Mutating a nanobody against a DUF1659 protein

The target is a DUF1659 domain-containing protein from Fructilactobacillus: MKKNWLKTTATFTMVGEAHLKGRKVNYANLVDNISDEQLAKFGAILSDLSGEAVQKIVVNNSSVIAE

The starting nanobody, numbered sequentially along its chain, is: EVQLVESGGGLVQPGGSLTLSCAASGFTFSLFDMAWYRQAPGKKRELVAGILEDGITAYMDSVKGRFTISRDNAKNSVYLQMNSLRAEDTAVYYCARGFRPSGSSRSVGTSWGQGTLVTVSS

Computed backbone of the complex, before any changes:
């Protein structure tokens, strides 16, 4: 049995005056071993664009265990 | 002086393809994250895809599997390959340099190009 990575996605919750409860922005095709620092760099790009703050980042990893 | 010059936009039918190019100068390209943004009329500018200085990429959900961001540090260029284009992809596309060079805690500010228009219409 071998574990094989399928995909990694991230959901950024952005908060600001227009979205006090937060709005979610989904990004896909992240690499398997993406670091917290790399994710924070993507969050900073989003923050600079909109003037909103990154409240949290949810990372989803999917793998398959098969022969 | 930092310059970002986009090219490759044009009129294309739905399902078509375009390759956008961004030529960069005036900074050490290999140290910066790069991104493509777009802005449709009456809409806010949105991040389409980003590529970090080490080549790590991310795409907005609506373009995954259709768009590919890449960079060529030898040519100081970043590219956006756009396939299976849809009417909702119609926008001005902007190349952007990230606000901080790799290995530095200090921001130098985000720089933007002038944009290239992509129109997807039958």
């Amino acid at each position: 049995m071998k574990k094989n990575w399928l995909k990694t996605t991230a959901t950024f919750t952005m908060v600001g005056e227009a979205h006090l409860k937060g709005r979610k922005v989904n990004y896909a095709n992240l690499v398997d071993n993406i670091s917290d620092e790399q994710l924070a760099k993507f969050g900073a790009i989003l923050s600079d664009l909109s003037g909103e703050a990154v409240q949290k980042i949810v990372v989803n990893n999917s793998s398959v265990i098969a022969e | 002086e930092v310059q970002l010059v986009e090219s490759g936009g044009g009129l294309v039918q739905p399902g078509g393809s375009l390759t956008l190019s961004c030529a960069a100068s005036g900074f050490t390209f290999s140290l910066f994250d790069m991104a493509w943004y777009r802005q449709a009329p009456g809409k806010k500018r949105e991040l389409v895809a980003g590529i970090l200085e080490d080549g790590i990429t991310a795409y907005m959900d609506s373009v995954k599997g259709r768009f590919t961001i890449s960079r060529d540090n030898a040519k100081n260029s970043v590219y956006l390959q756009m396939n299976s284009l849809r009417a909702e992809d119609t926008a001005v596309y902007y190349c952007a340099r990230g606000f901080r060079p790799s290995g530095s805690s200090r921001s130098v500010g985000t720089s933007w190009g002038q944009g290239t228009l992509v129109t997807v219409s039958s």

Every structure and outcome here comes from computational prediction, not measurement.

Going by predicted binding, do we keep L52D or toss it? Toss it; binding worsens. Leu52, in the binder's CDR2 loop, rests against the target's Gln38 and Phe42. The variant cannot be placed reliably on the target, but a charged carboxylate is probably a poor substitute for leucine beside an aromatic ring.

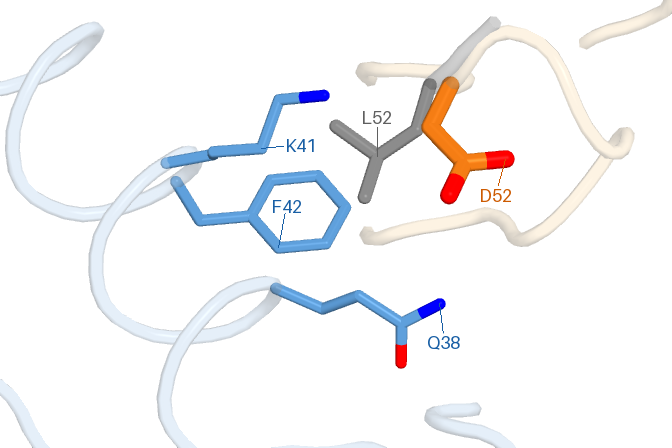
L52D is laid onto the earlier pose, with the old side chain gray, the new one orange, and target Gln38, Lys41 and Phe42 blue. The close-ups each come from a single predicted structure, whose polar contacts are dashed; the text counts only contacts that most of the models share.

Would A58V be a gain or a loss for binding? A predicted loss. Ala58 in CDR2 also touches target Phe42. Valine's contacts are uncertain, though its branch next to the backbone may fit awkwardly there.

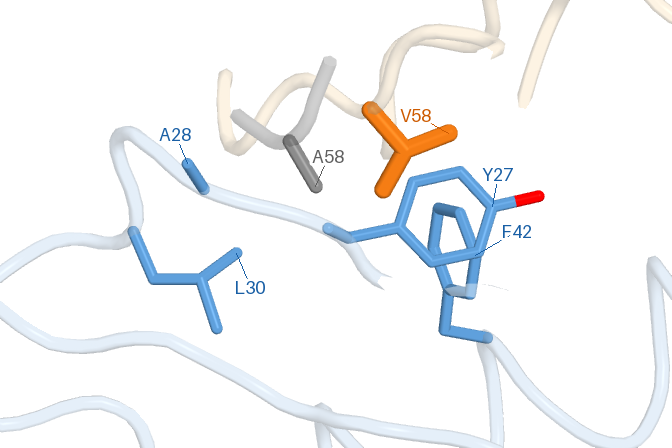
A58V is shown with target Tyr27, Ala28, Leu30 and Phe42.

The E53K variant and the running best bind about equally: true or false? False; the variant is predicted to bind worse. Glu53 in CDR2 forms a salt bridge with target Lys41. No dependable pose emerges, but reversing the charge would presumably turn attraction into repulsion.

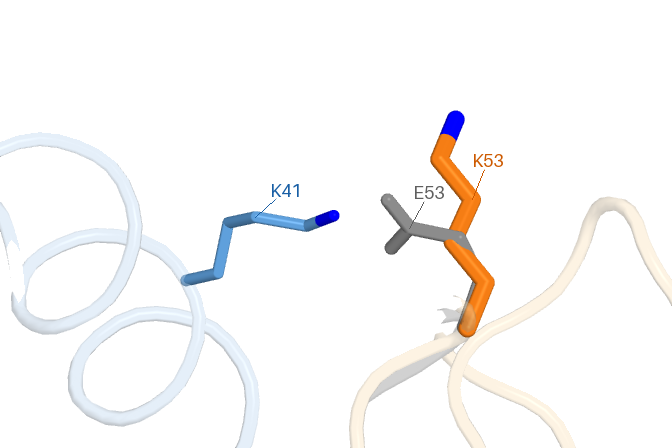
E53K is overlaid on the earlier pose with target Lys41.

Is the D54Y variant a stronger or weaker binder than the running best? Weaker, by prediction. Asp54 in CDR2 hydrogen-bonds to target Gln38. Where tyrosine would sit is unclear, and its bulky ring may be unable to reproduce that bond.

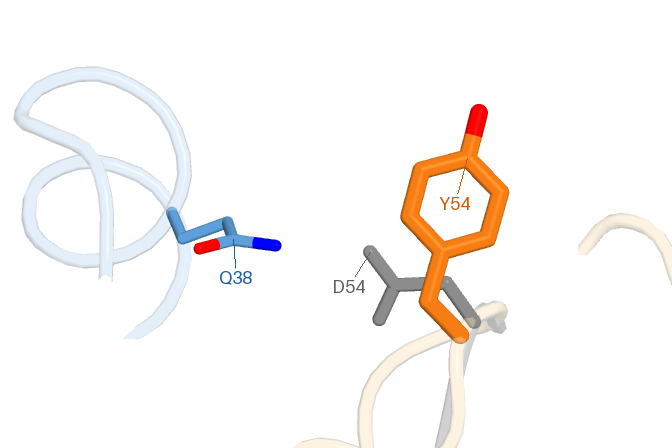
D54Y is superimposed on the earlier pose with target Gln38.

Does D54S do anything to binding at all? Yes, it weakens the predicted binding. Serine is small and polar, yet it too leaves the pose uncertain. Bulk cannot explain both losses, which suggests that aspartate's particular reach or charge suits target Gln38.

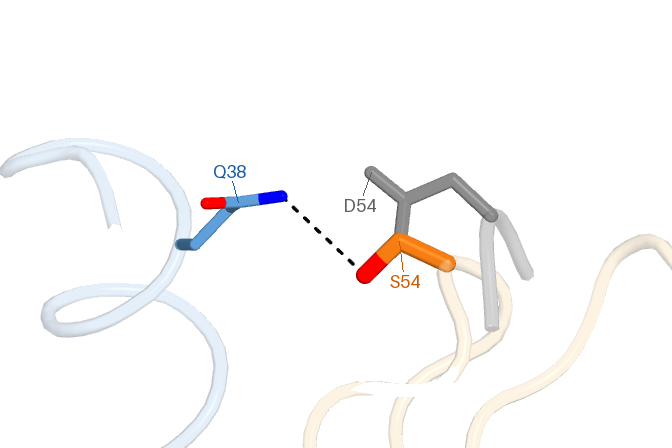
D54S appears with target Gln38.

Might you tell me whether D33E with T57I makes a weaker binder? Yes, it is expected to. Asp33 in CDR1 forms another salt bridge to target Lys41, while Thr57 in CDR2 only grazes target Asn29, Leu30 and Phe42. With two mutations and no trustworthy pose, we cannot assign the loss to either.

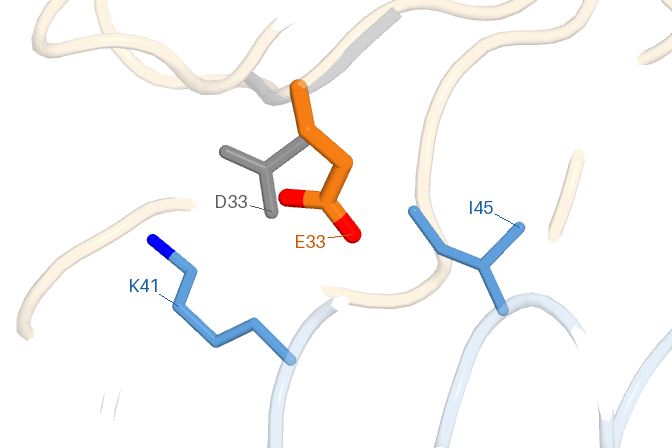
D33E is laid onto the earlier pose with target Lys41 and Ile45.

Should we keep or toss Y59W? Toss it; computed binding worsens. Tyr59 in CDR2 makes a backbone-to-backbone hydrogen bond with target Ala28 and leans on Asn29 next door. The larger ring might disturb that close approach, though the variant's placement is too uncertain to tell.

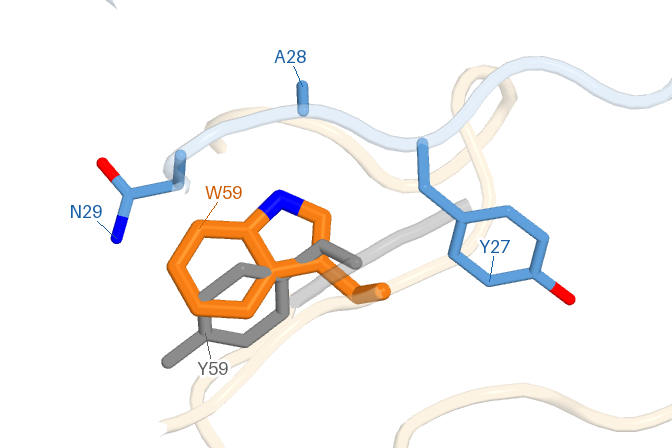
Y59W is shown with target Tyr27, Ala28 and Asn29.

Would G50I be a gain or a loss? A loss in modelled binding. Gly50 in CDR2 just brushes target Phe42. Isoleucine yields no convincing pose, perhaps because there is no room for it.

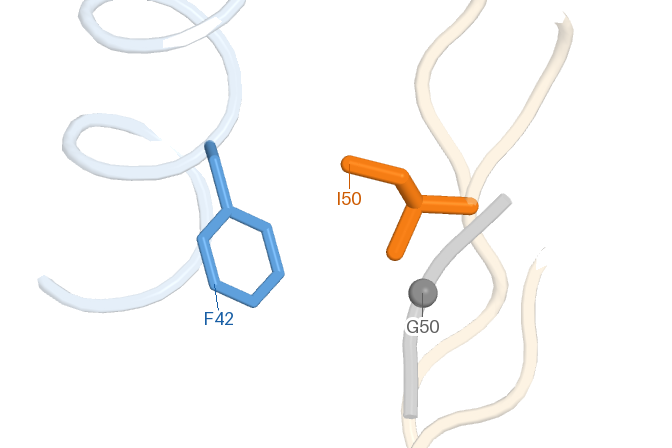
G50I appears with target Phe42.

Suppose I claim that G50D leaves binding about the same. True or false? False; predicted binding is worse, again without a reliable pose. Both a hydrophobic and a charged replacement lose, so this spot near target Phe42 may need glycine's small size or backbone freedom. The starting design remains the running best.

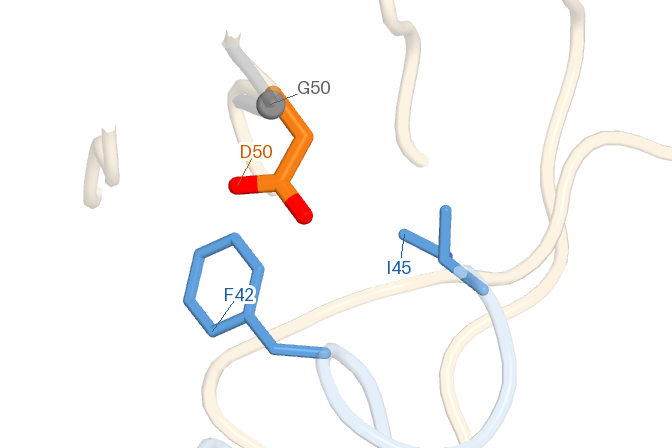
G50D is overlaid on the earlier pose with target Phe42 and Ile45.

Is the F99S variant stronger or weaker than the running best? Stronger, by prediction. Phe99 in CDR3 lies against target Ala44, whereas serine hydrogen-bonds to target Asp48 through both its backbone and its side chain. A small hydrogen-bond donor seems to suit this acidic part of the helix better than a large ring. F99S is carried forward.

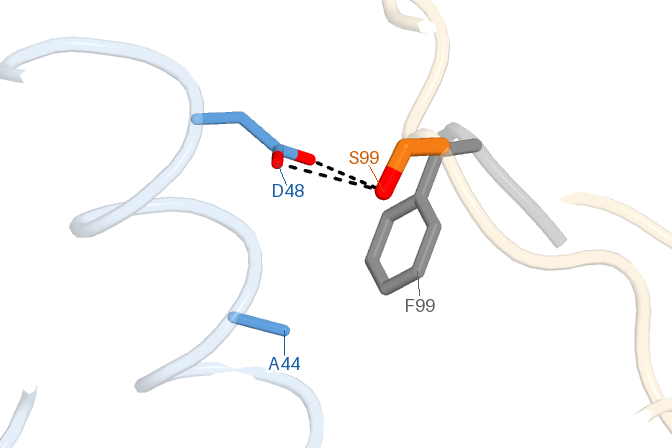
F99S is shown with target Ala44 and Asp48.

Does D33F with T110P do anything to binding? Yes, it is predicted to weaken it greatly. Phenylalanine cannot make the binder's Asp33 salt bridge to target Lys41, and proline replaces Thr110, which in CDR3 touches target Asp48. The lost charge is a plausible cause, but the pose is unreliable and this round alone cannot separate the mutations.

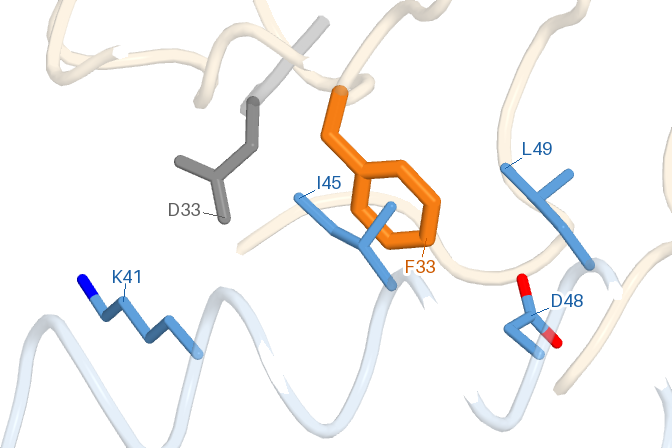
D33F appears with target Lys41, Ile45, Asp48 and Leu49.

Could you tell me whether L52F with S99N makes a weaker binder? Yes, far weaker in the prediction. In the running best, Leu52 nestles against target Gln38, Lys41 and Phe42, and Ser99 bonds to target Asp48. Either larger replacement could spoil a close fit, and with no credible pose we cannot say which does.

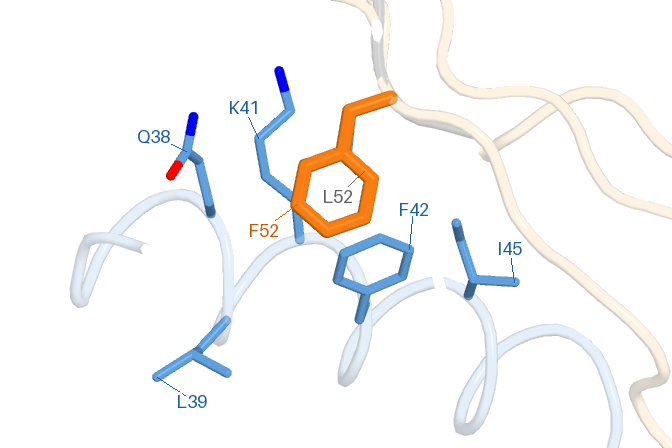
L52F is superimposed on the earlier pose with target Gln38, Leu39, Lys41, Phe42 and Ile45.

What about E53D, keep or toss? Either; predicted binding is about the same. Aspartate preserves the salt bridge to target Lys41. Taken with E53K, this suggests that charge matters more than length here. The running best retains Glu53.

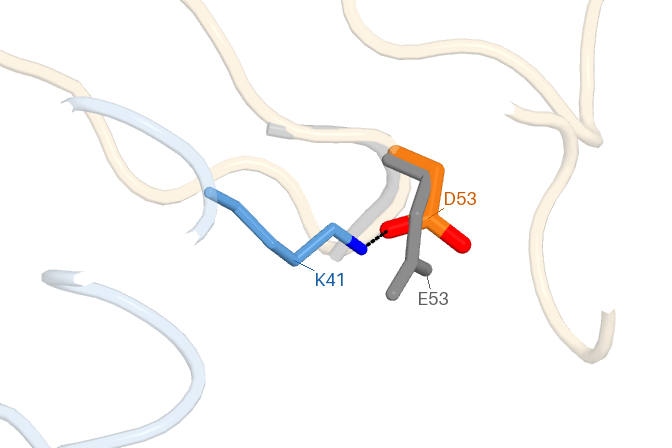
E53D is shown with target Lys41.

Would I56L with Y59M be a gain or a loss for binding? A predicted loss. Ile56 in CDR2 touches target Val31 and Phe42, and leucine adds target Ile34 and Gln38. Met59 preserves the contacts with target Ala28 and Asn29, while the binder's Asp61 gains a backbone hydrogen bond with target Asn26. The contacts do not explain this loss.

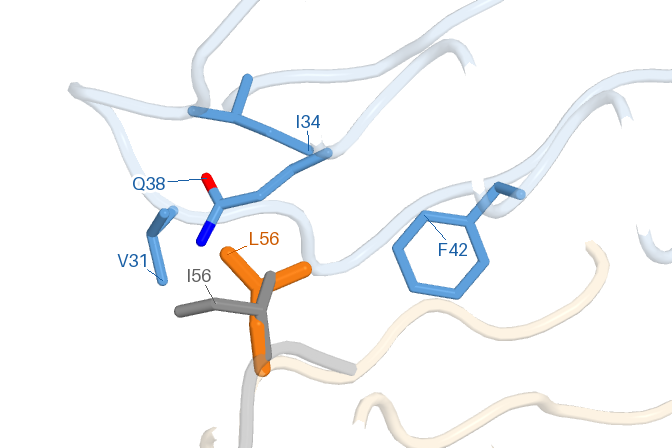
I56L appears with target Val31, Ile34, Gln38 and Phe42.

With T110P alone, the variant and the running best bind about equally: true or false? False; the variant is predicted to bind better. Proline touches target Asp48 as threonine does, and the binder's framework Lys44 gains a hydrogen bond to target His19. Proline may help by stiffening CDR3. T110P is carried forward, and its success points to D33F as the likely problem in the earlier pairing.

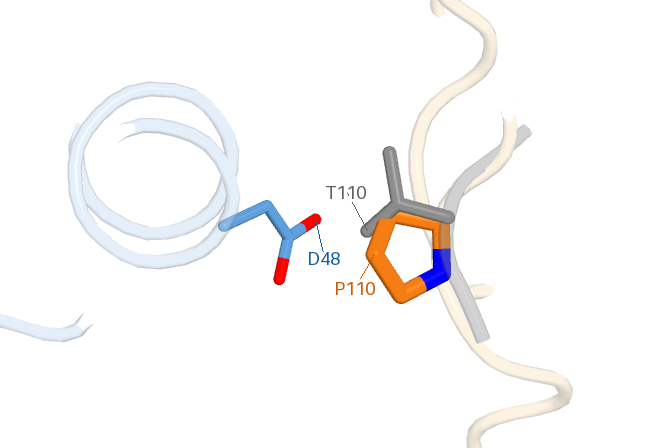
T110P is shown with target Asp48.

Is the variant with A58M and Y59Q stronger or weaker than the running best? Stronger, as modelled. Where alanine reaches only target Phe42, Met58 also meets target Phe12, Tyr27 and Leu30. Its long, flexible chain may enter a hydrophobic cluster that the short, branched valine cannot fit. Gln59 keeps tyrosine's contacts and adds a hydrogen bond to target Asn29, and the binder's Asp61 gains a backbone bond with target Asn26. Both mutations are carried forward, though neither can be credited separately.

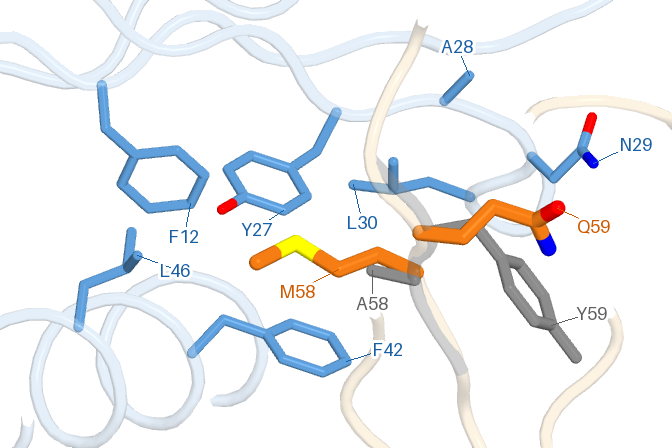
A58M and Y59Q appear with target Phe12, Tyr27, Ala28, Asn29, Leu30, Phe42 and Leu46.

Does D33W with T57M do anything to binding at all? Yes, it sharply weakens the predicted binding. Trp33 gives up the salt bridge to target Lys41 and lies against target Ile45 and Asp48 instead. Met57, like threonine, hardly reaches the target. That makes position 33 the likelier cause, although it is never mutated alone.

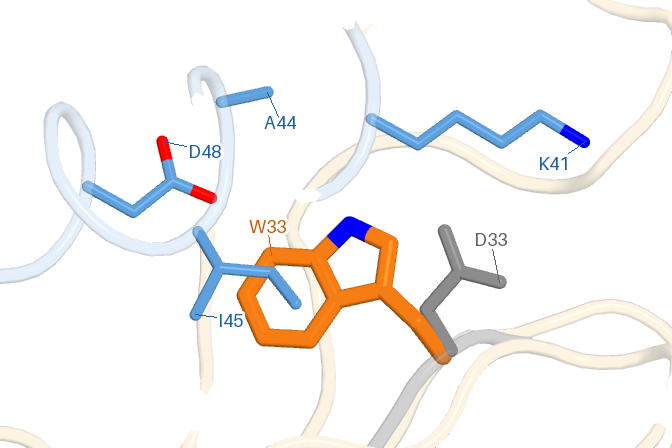
D33W is shown with target Lys41, Ala44, Ile45 and Asp48.

The best design overall carries A58M, Y59Q, F99S and T110P. It is predicted to bind far better than the start, with moderate confidence in its modelled interface. Its sequence is: EVQLVESGGGLVQPGGSLTLSCAASGFTFSLFDMAWYRQAPGKKRELVAGILEDGITMQMDSVKGRFTISRDNAKNSVYLQMNSLRAEDTAVYYCARGSRPSGSSRSVGPSWGQGTLVTVSS

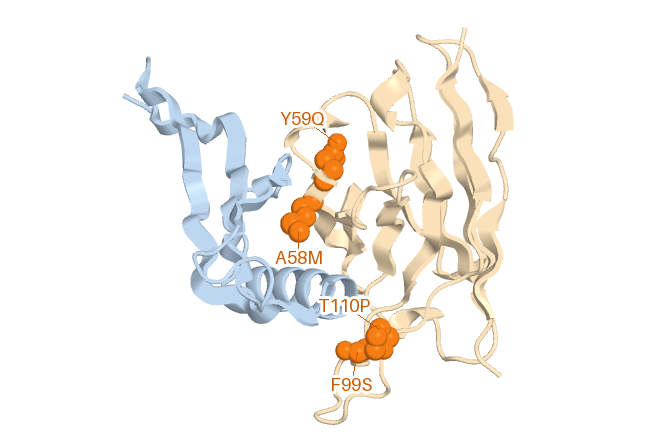
The final complex shows the target in pale blue, the binder in pale orange, and side chains that differ from the start as orange spheres.

So what does this target want from a binder? Around target Phe42, the predictions favor aliphatic side chains from CDR2, namely Leu52, Ile56 and a long, flexible Met58, with glycine at position 50. Along the polar side of that helix, they favor acids at binder positions 33 and 53 for target Lys41, and Asp54 for target Gln38. Beside target Asp48, they favor the binder's small donor Ser99 and rigid Pro110.

The binder's Leu47, Gln59 and Asp61 use their backbones to bond to the target strand from Asn26 to Ala28, and Gln59 also bonds to target Asn29. Framework Tyr37 and Leu47 together cover target Ile45, Leu46 and Leu49, although no round tests them.

The predictions argue against a positive charge at binder position 53, aspartate at 52, valine at 58, tryptophan at 59, and replacing Gly50 or Asp54. Replacing Asp33 also looks risky, though that evidence comes only from paired mutations.